Student: The target is an AsnC family protein from Salipiger, possibly just one domain of it. Where does the starting minibinder sit on it?

Target: MTTCVFVQIRCTPGTTYKVAEDIALKEIHSELYSTSGEWDLLVKLYIPDDADIGHYINENLADVKHIERTLTTLTFKAF

Starting binder: SNYSWTLTAEVDKNGNATFEVTVRPEPGDDDGGEPPPEHTLRAPYHSDDPKVLRARWADFQVTAFKFVKGITQ

Folding the sequences together gives this model.
Amino acid sequence: MTTCVFVQIRCTPGTTYKVAEDIALKEIHSELYSTSGEWDLLVKLYIPDDADIGHYINENLADVKHIERTLTTLTFKAF
Amino acid sequence: SNYSWTLTAEVDKNGNATFEVTVRPEPGDDDGGEPPPEHTLRAPYHSDDPKVLRARWADFQVTAFKFVKGITQ
Repeated sequence: MTTCVFVQIRCTPGTTYKVAEDIALKEIHSELYSTSGEWDLLVKLYIPDDADIGHYINENLADVKHIERTLTTLTFKAF
Repeated sequence: SNYSWTLTAEVDKNGNATFEVTVRPEPGDDDGGEPPPEHTLRAPYHSDDPKVLRARWADFQVTAFKFVKGITQ
């Protein structure tokens, strides 16, 4: 089974397209959007239940340049 | 890099809770490269039962420290 999480990403100004390309090449996302406001990108991910979220983020994003902040929001299956 | 982290819980009077952990890189002397990003893990919960929220907070703390370890290795 997998857990659905949303990752919002703030990029160094002017770099959003480059960051989006680098994330797309990781092929980890089900959806990837450019957004306005405080955050530049929104990534929808499905993470295996047996995976550590911190390790998953680090393994896939640590080598992507120009990321300033991420916010990972957990979702829970509702009834 | 050296890291710091902040673990927080906010609960309103209606049983809406937000639990968060933020992992921040600390400034280093060698900033020739790009600093690592700041990472936040957020867990929203809702319950009318304070005992349930306390249990969720305890569970979140375990998850949060794993998150910190995964980011900082």

Tutor: It lies along the target strand from E68 to L74, the flanking loops and a helix bearing I53, G54 and I57. Binder E38, T40 and R42, in its third strand, pair with the target strand through backbone hydrogen bonds, while binder F67 and I71 meet the target helix. All structures and binding outcomes here are predictions, with no experiment behind them.

Student: What does E34→M, in a binder loop, do?

Tutor: It is predicted to strengthen binding and is carried forward. Glutamate touches target K65 and hydrogen-bonds to the side chain and backbone of H66, whereas methionine simply rests against H66. A nonpolar contact may serve better here than hydrogen bonds that compete with water.

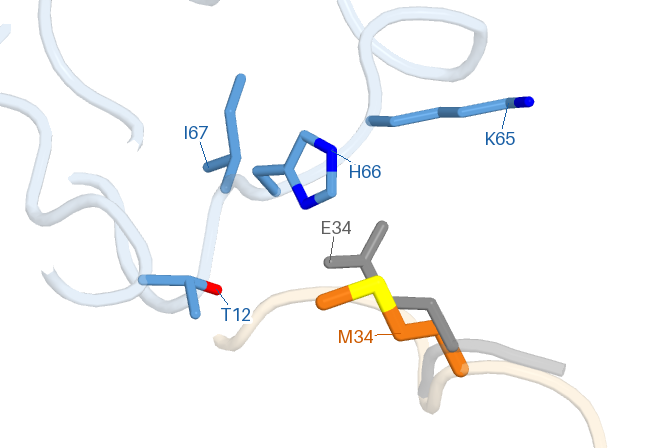
Binder E34→M, with the old side chain gray, the new one orange, and target T12, K65, H66 and I67 blue. Here and below, any dashes link polar atoms that lie close in one sampled model; the text goes by what most predictions agree on, which may be fewer bonds.

Student: What about G33→E and M34→E in that loop, with Q61→K in the binder's helix?

Tutor: Predicted binding is about the same, so the M34 design stays. E34 regains target K65 and the bond to H66's backbone, while binder A43 loses target F76. Positions 33 and 61 make no lasting contact before or after.

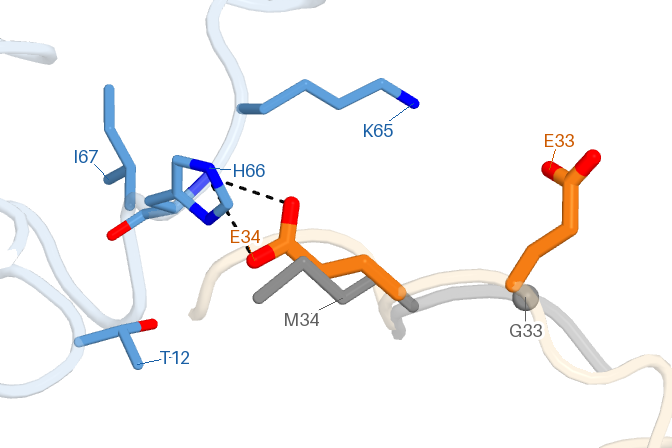
Binder M34→E and G33→E, with target T12, K65, H66 and I67.

Student: And E38→R in the pairing strand, with F67→Y and I71→V in the helix?

Tutor: This mutant is predicted to weaken binding. R38 keeps the backbone pairing but puts a positive charge beside target R69. Y67 retains target I53 and G54, but the shorter V71 no longer reaches I57. Binder L41 also loses target I53, though binder A43 gains L74. Repulsion and looser packing could both contribute.

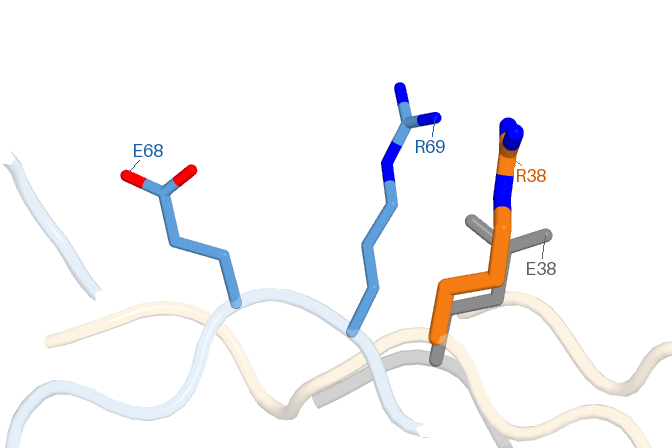
Binder E38→R, with target E68 and R69.

Student: What happens with F67→I alone?

Tutor: It is predicted to weaken binding greatly. Phenylalanine touches target I53 and G54, isoleucine only G54. Binder L41, A43 and I71 also lose target I53, F76 and G54, respectively. The broad ring probably fills space that a smaller, branched side chain cannot, helping to seat its neighbors.

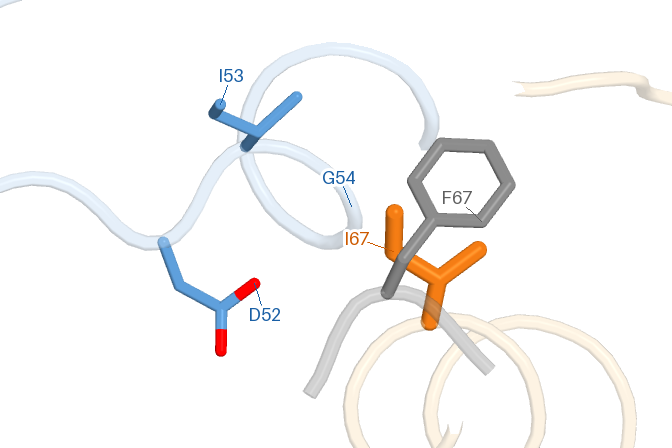
Binder F67→I, with target D52, I53 and G54.

Student: Suppose the strand takes R42→Y, and the helix F67→A and I71→V?

Tutor: Binding is predicted to weaken sharply. The binder cannot be placed reliably, so its new contacts are unknown. Shrinking both side chains that cover the target helix plausibly removes hydrophobic support, but that cannot be separated from replacing R42, which lay against target L71.

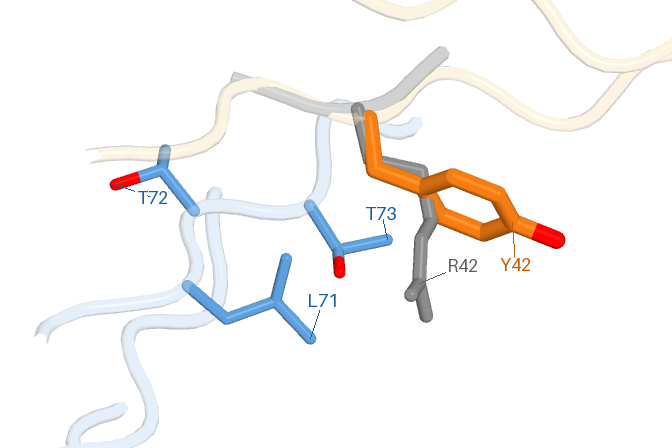
Binder R42→Y, with target L71, T72 and T73.

Student: How about R42→P and Y45→F in the strand, plus F67→Y?

Tutor: These are also predicted to weaken binding greatly, leaving the binder's position uncertain. R42's backbone bonds to target T72 and L74, and proline lacks the amide hydrogen that such pairing uses. That is a likely cause, although the rings that met target F76 and I53 change too.

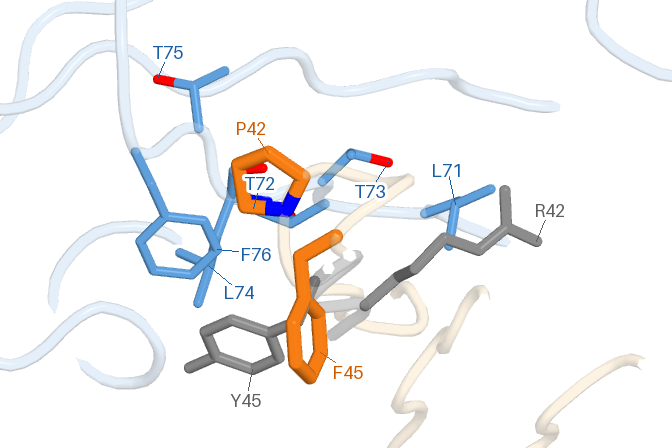
Binder R42→P and Y45→F, overlaid on the earlier design's pose, with target L71 through F76.

Student: What does F65→K in the helix do?

Tutor: The prediction is much weaker binding. Neither side chain holds a contact with the target, yet binder L41 loses target I53, and binder A43 and Y45 both lose F76. The effect seems indirect, perhaps a change in how the binder's helix supports its strand.

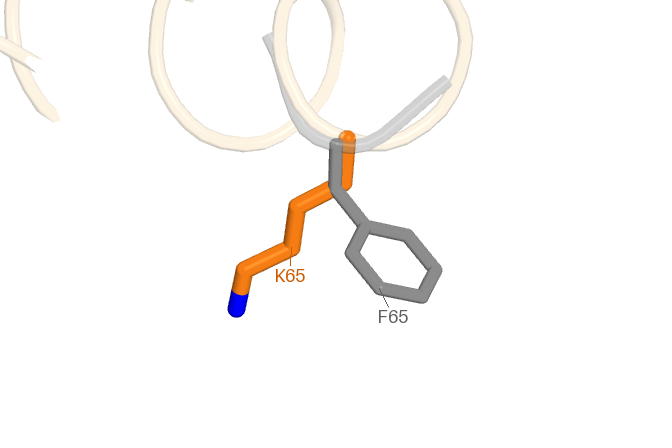
Binder F65→K, with the old binder overlaid on the new pose and no target residue near enough to draw.

Student: And M34→E, Q61→K and F65→K together?

Tutor: This combination is predicted to strengthen binding and becomes the best design so far. E34 again touches target K65 and hydrogen-bonds to H66's backbone and side chain, while binder A43 loses F76. Neither new lysine steadily touches the target. The contacts don't explain why F65→K fares so differently in this company, and no single replacement can take the credit.

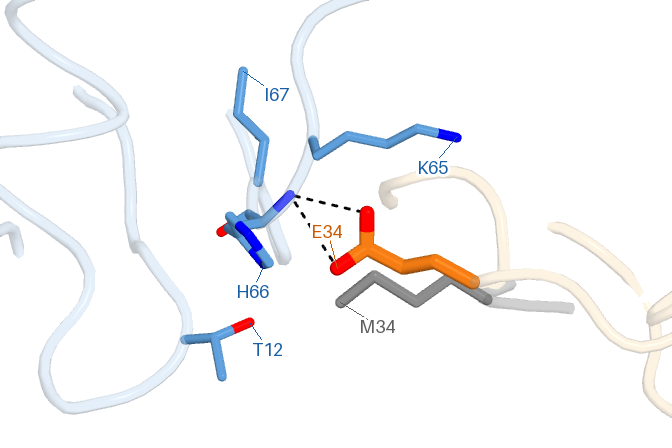
Binder M34→E, with target T12, K65, H66 and I67.

Student: From there, what of L41→I and P44→L in the strand, with I71→V?

Tutor: They are predicted to weaken binding severely, and no dependable arrangement emerges. Previously L41 nestled among target I53, T72 and L74, P44 met T73, and I71 met G54 and I57. All the replacements are nonpolar, which suggests that shape matters as well as hydrophobicity.

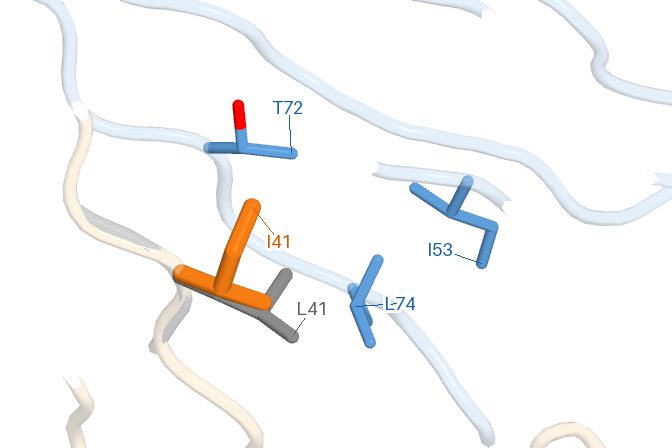
Binder L41→I, with target I53, T72 and L74.

Student: What about T6→E and A9→R in the binder's first strand, with D59→E in its helix?

Tutor: Predicted binding hardly moves, and they are not kept. None of these positions engages the target before or after, which may be why they tolerate the changes.

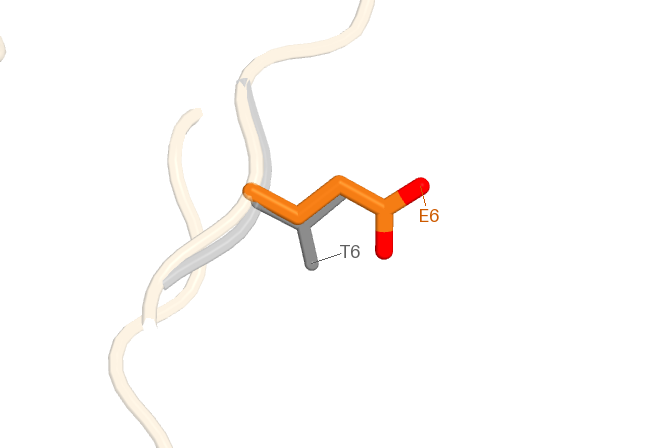
Binder T6→E, with no target residue near enough to draw.

Student: How does a mutant with L41→I, P44→A and the helix replacement K66→M fare?

Tutor: Binding is predicted to weaken greatly. I41 keeps target T72 and L74 but loses I53, A44 gives up T73, and binder R42 loses its backbone bond to L74. Position 66 only grazes target D52 either way. The strand replacements look the likelier cause, apparently loosening that end of the pairing.

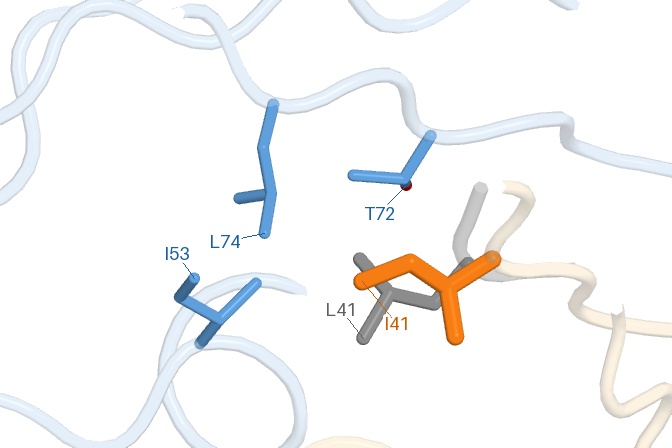
Binder L41→I, beside target I53, T72 and L74.

Student: And T40→N and L41→I, with G70→N in the helix?

Tutor: A large weakening is predicted. N40 keeps its pairing and adds a bond to target T70's backbone. Where glycine only skimmed the target, N70 touches G54 and hydrogen-bonds to D52 and N58. However, I41 loses target T72, and binder E34 loses its packing against target K65. The added polar bonds may not repay the cost of shedding water and disturbing the fit.

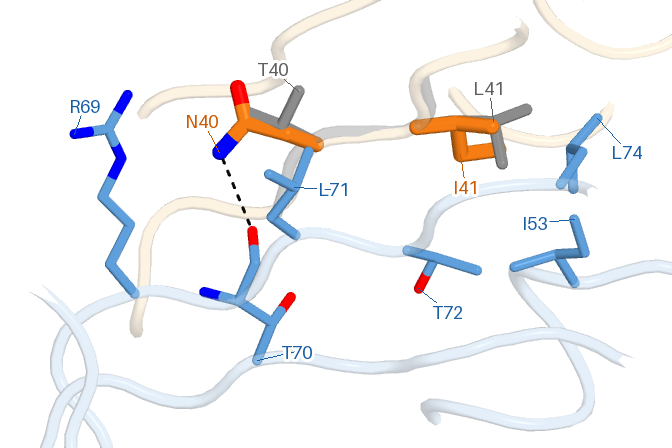
Binder T40→N and L41→I, with target I53, R69 through T72, and L74.

Student: What if the helix takes R54→E, D59→E and K61→Q?

Tutor: That is predicted to weaken binding greatly, with the binder docked differently. Position 54, previously without a lasting contact, now meets target G54 and hydrogen-bonds to H55 and N58. Q61 brushes target L74, and E59 stays unengaged. The more negative helix may favor another orientation, so these contacts are not simply additions to the old interface.

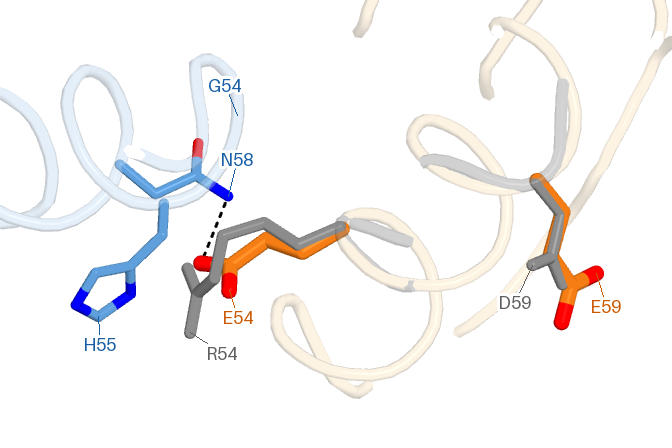
Binder R54→E and D59→E, with the old binder overlaid on the new pose and target G54, H55 and N58.

Student: What does A9→R do by itself?

Tutor: It leaves predicted binding essentially unchanged and is not carried forward. Neither alanine nor the much longer arginine finds a steady partner on the target.

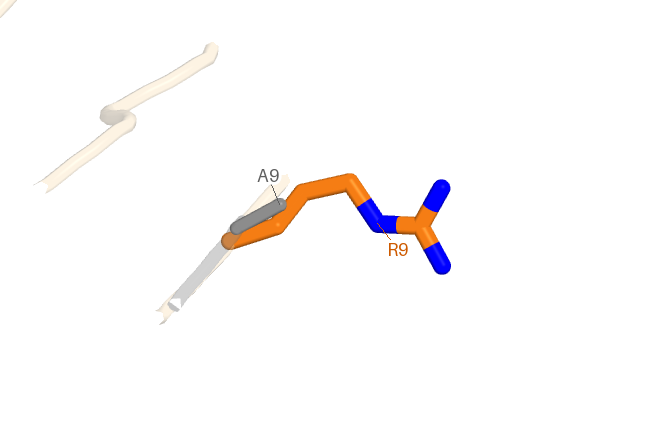
Binder A9→R, with no target residue close enough to show.

Student: And K66→Y?

Tutor: This replacement is predicted to weaken binding. Tyrosine, like lysine, only grazes target D52, while binder L41 loses target I53. Removing a positive charge near aspartate may matter, or the ring may shift the packing indirectly.

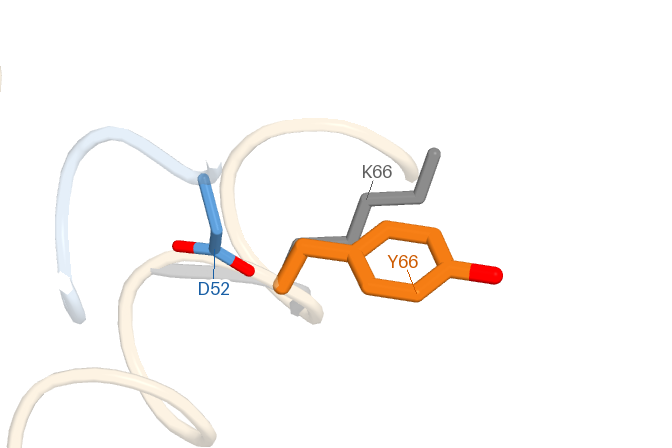
Binder K66→Y, with target D52.

Student: What about T6→E alone?

Tutor: No real change in binding is predicted, so the best design so far stands. Threonine and glutamate both lack a lasting target contact, so the added charge presumably has little to act on.

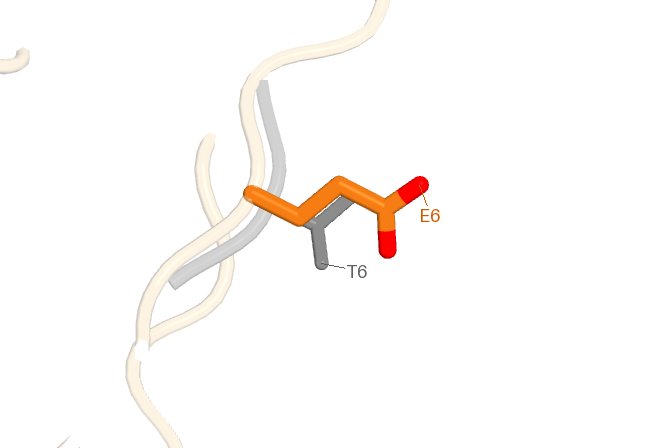
Binder T6→E, with no target residue close enough to show.

Student: Which design is best overall?

Tutor: The one produced by M34→E, Q61→K and F65→K: SNYSWTLTAEVDKNGNATFEVTVRPEPGDDDGGEPPPEHTLRAPYHSDDPKVLRARWADFKVTAKKFVKGITQ

Since position 34 returns to glutamate, it differs from the start only by Q61→K and F65→K. Its interface is confidently modelled and it is predicted to bind far more strongly than the start, although their matching contacts don't reveal why.

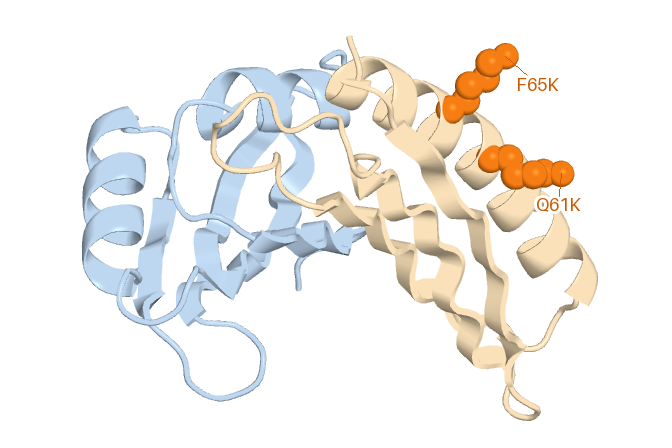
The final complex, with the target pale blue, the binder pale orange, and the side chains changed by Q61→K and F65→K as orange spheres.

Student: So what does this target want from a binder?

Tutor: The predictions favor a strand whose backbone at 38, 40 and 42 pairs with target E68, T70, T72 and L74, with glutamate at 38 beside target R69. Around it they favor closely fitting nonpolar side chains: leucine at 41 bridging target I53, T72 and L74, proline at 44 against T73, an aromatic ring at 45 against F76, and phenylalanine at 67 and isoleucine at 71 over the target helix. Binder position 34 can meet target H66 with methionine or glutamate, and lysines at 61 and 65 are favored as a pair alongside E34.

They disfavor F67→I, K66→Y and, in the M34 design, F65→K alone. Less certainly, because the replacements come in groups, they argue against isoleucine at 41, proline at 42, valine at 71, a positive charge facing target R69, and a more negative binder helix.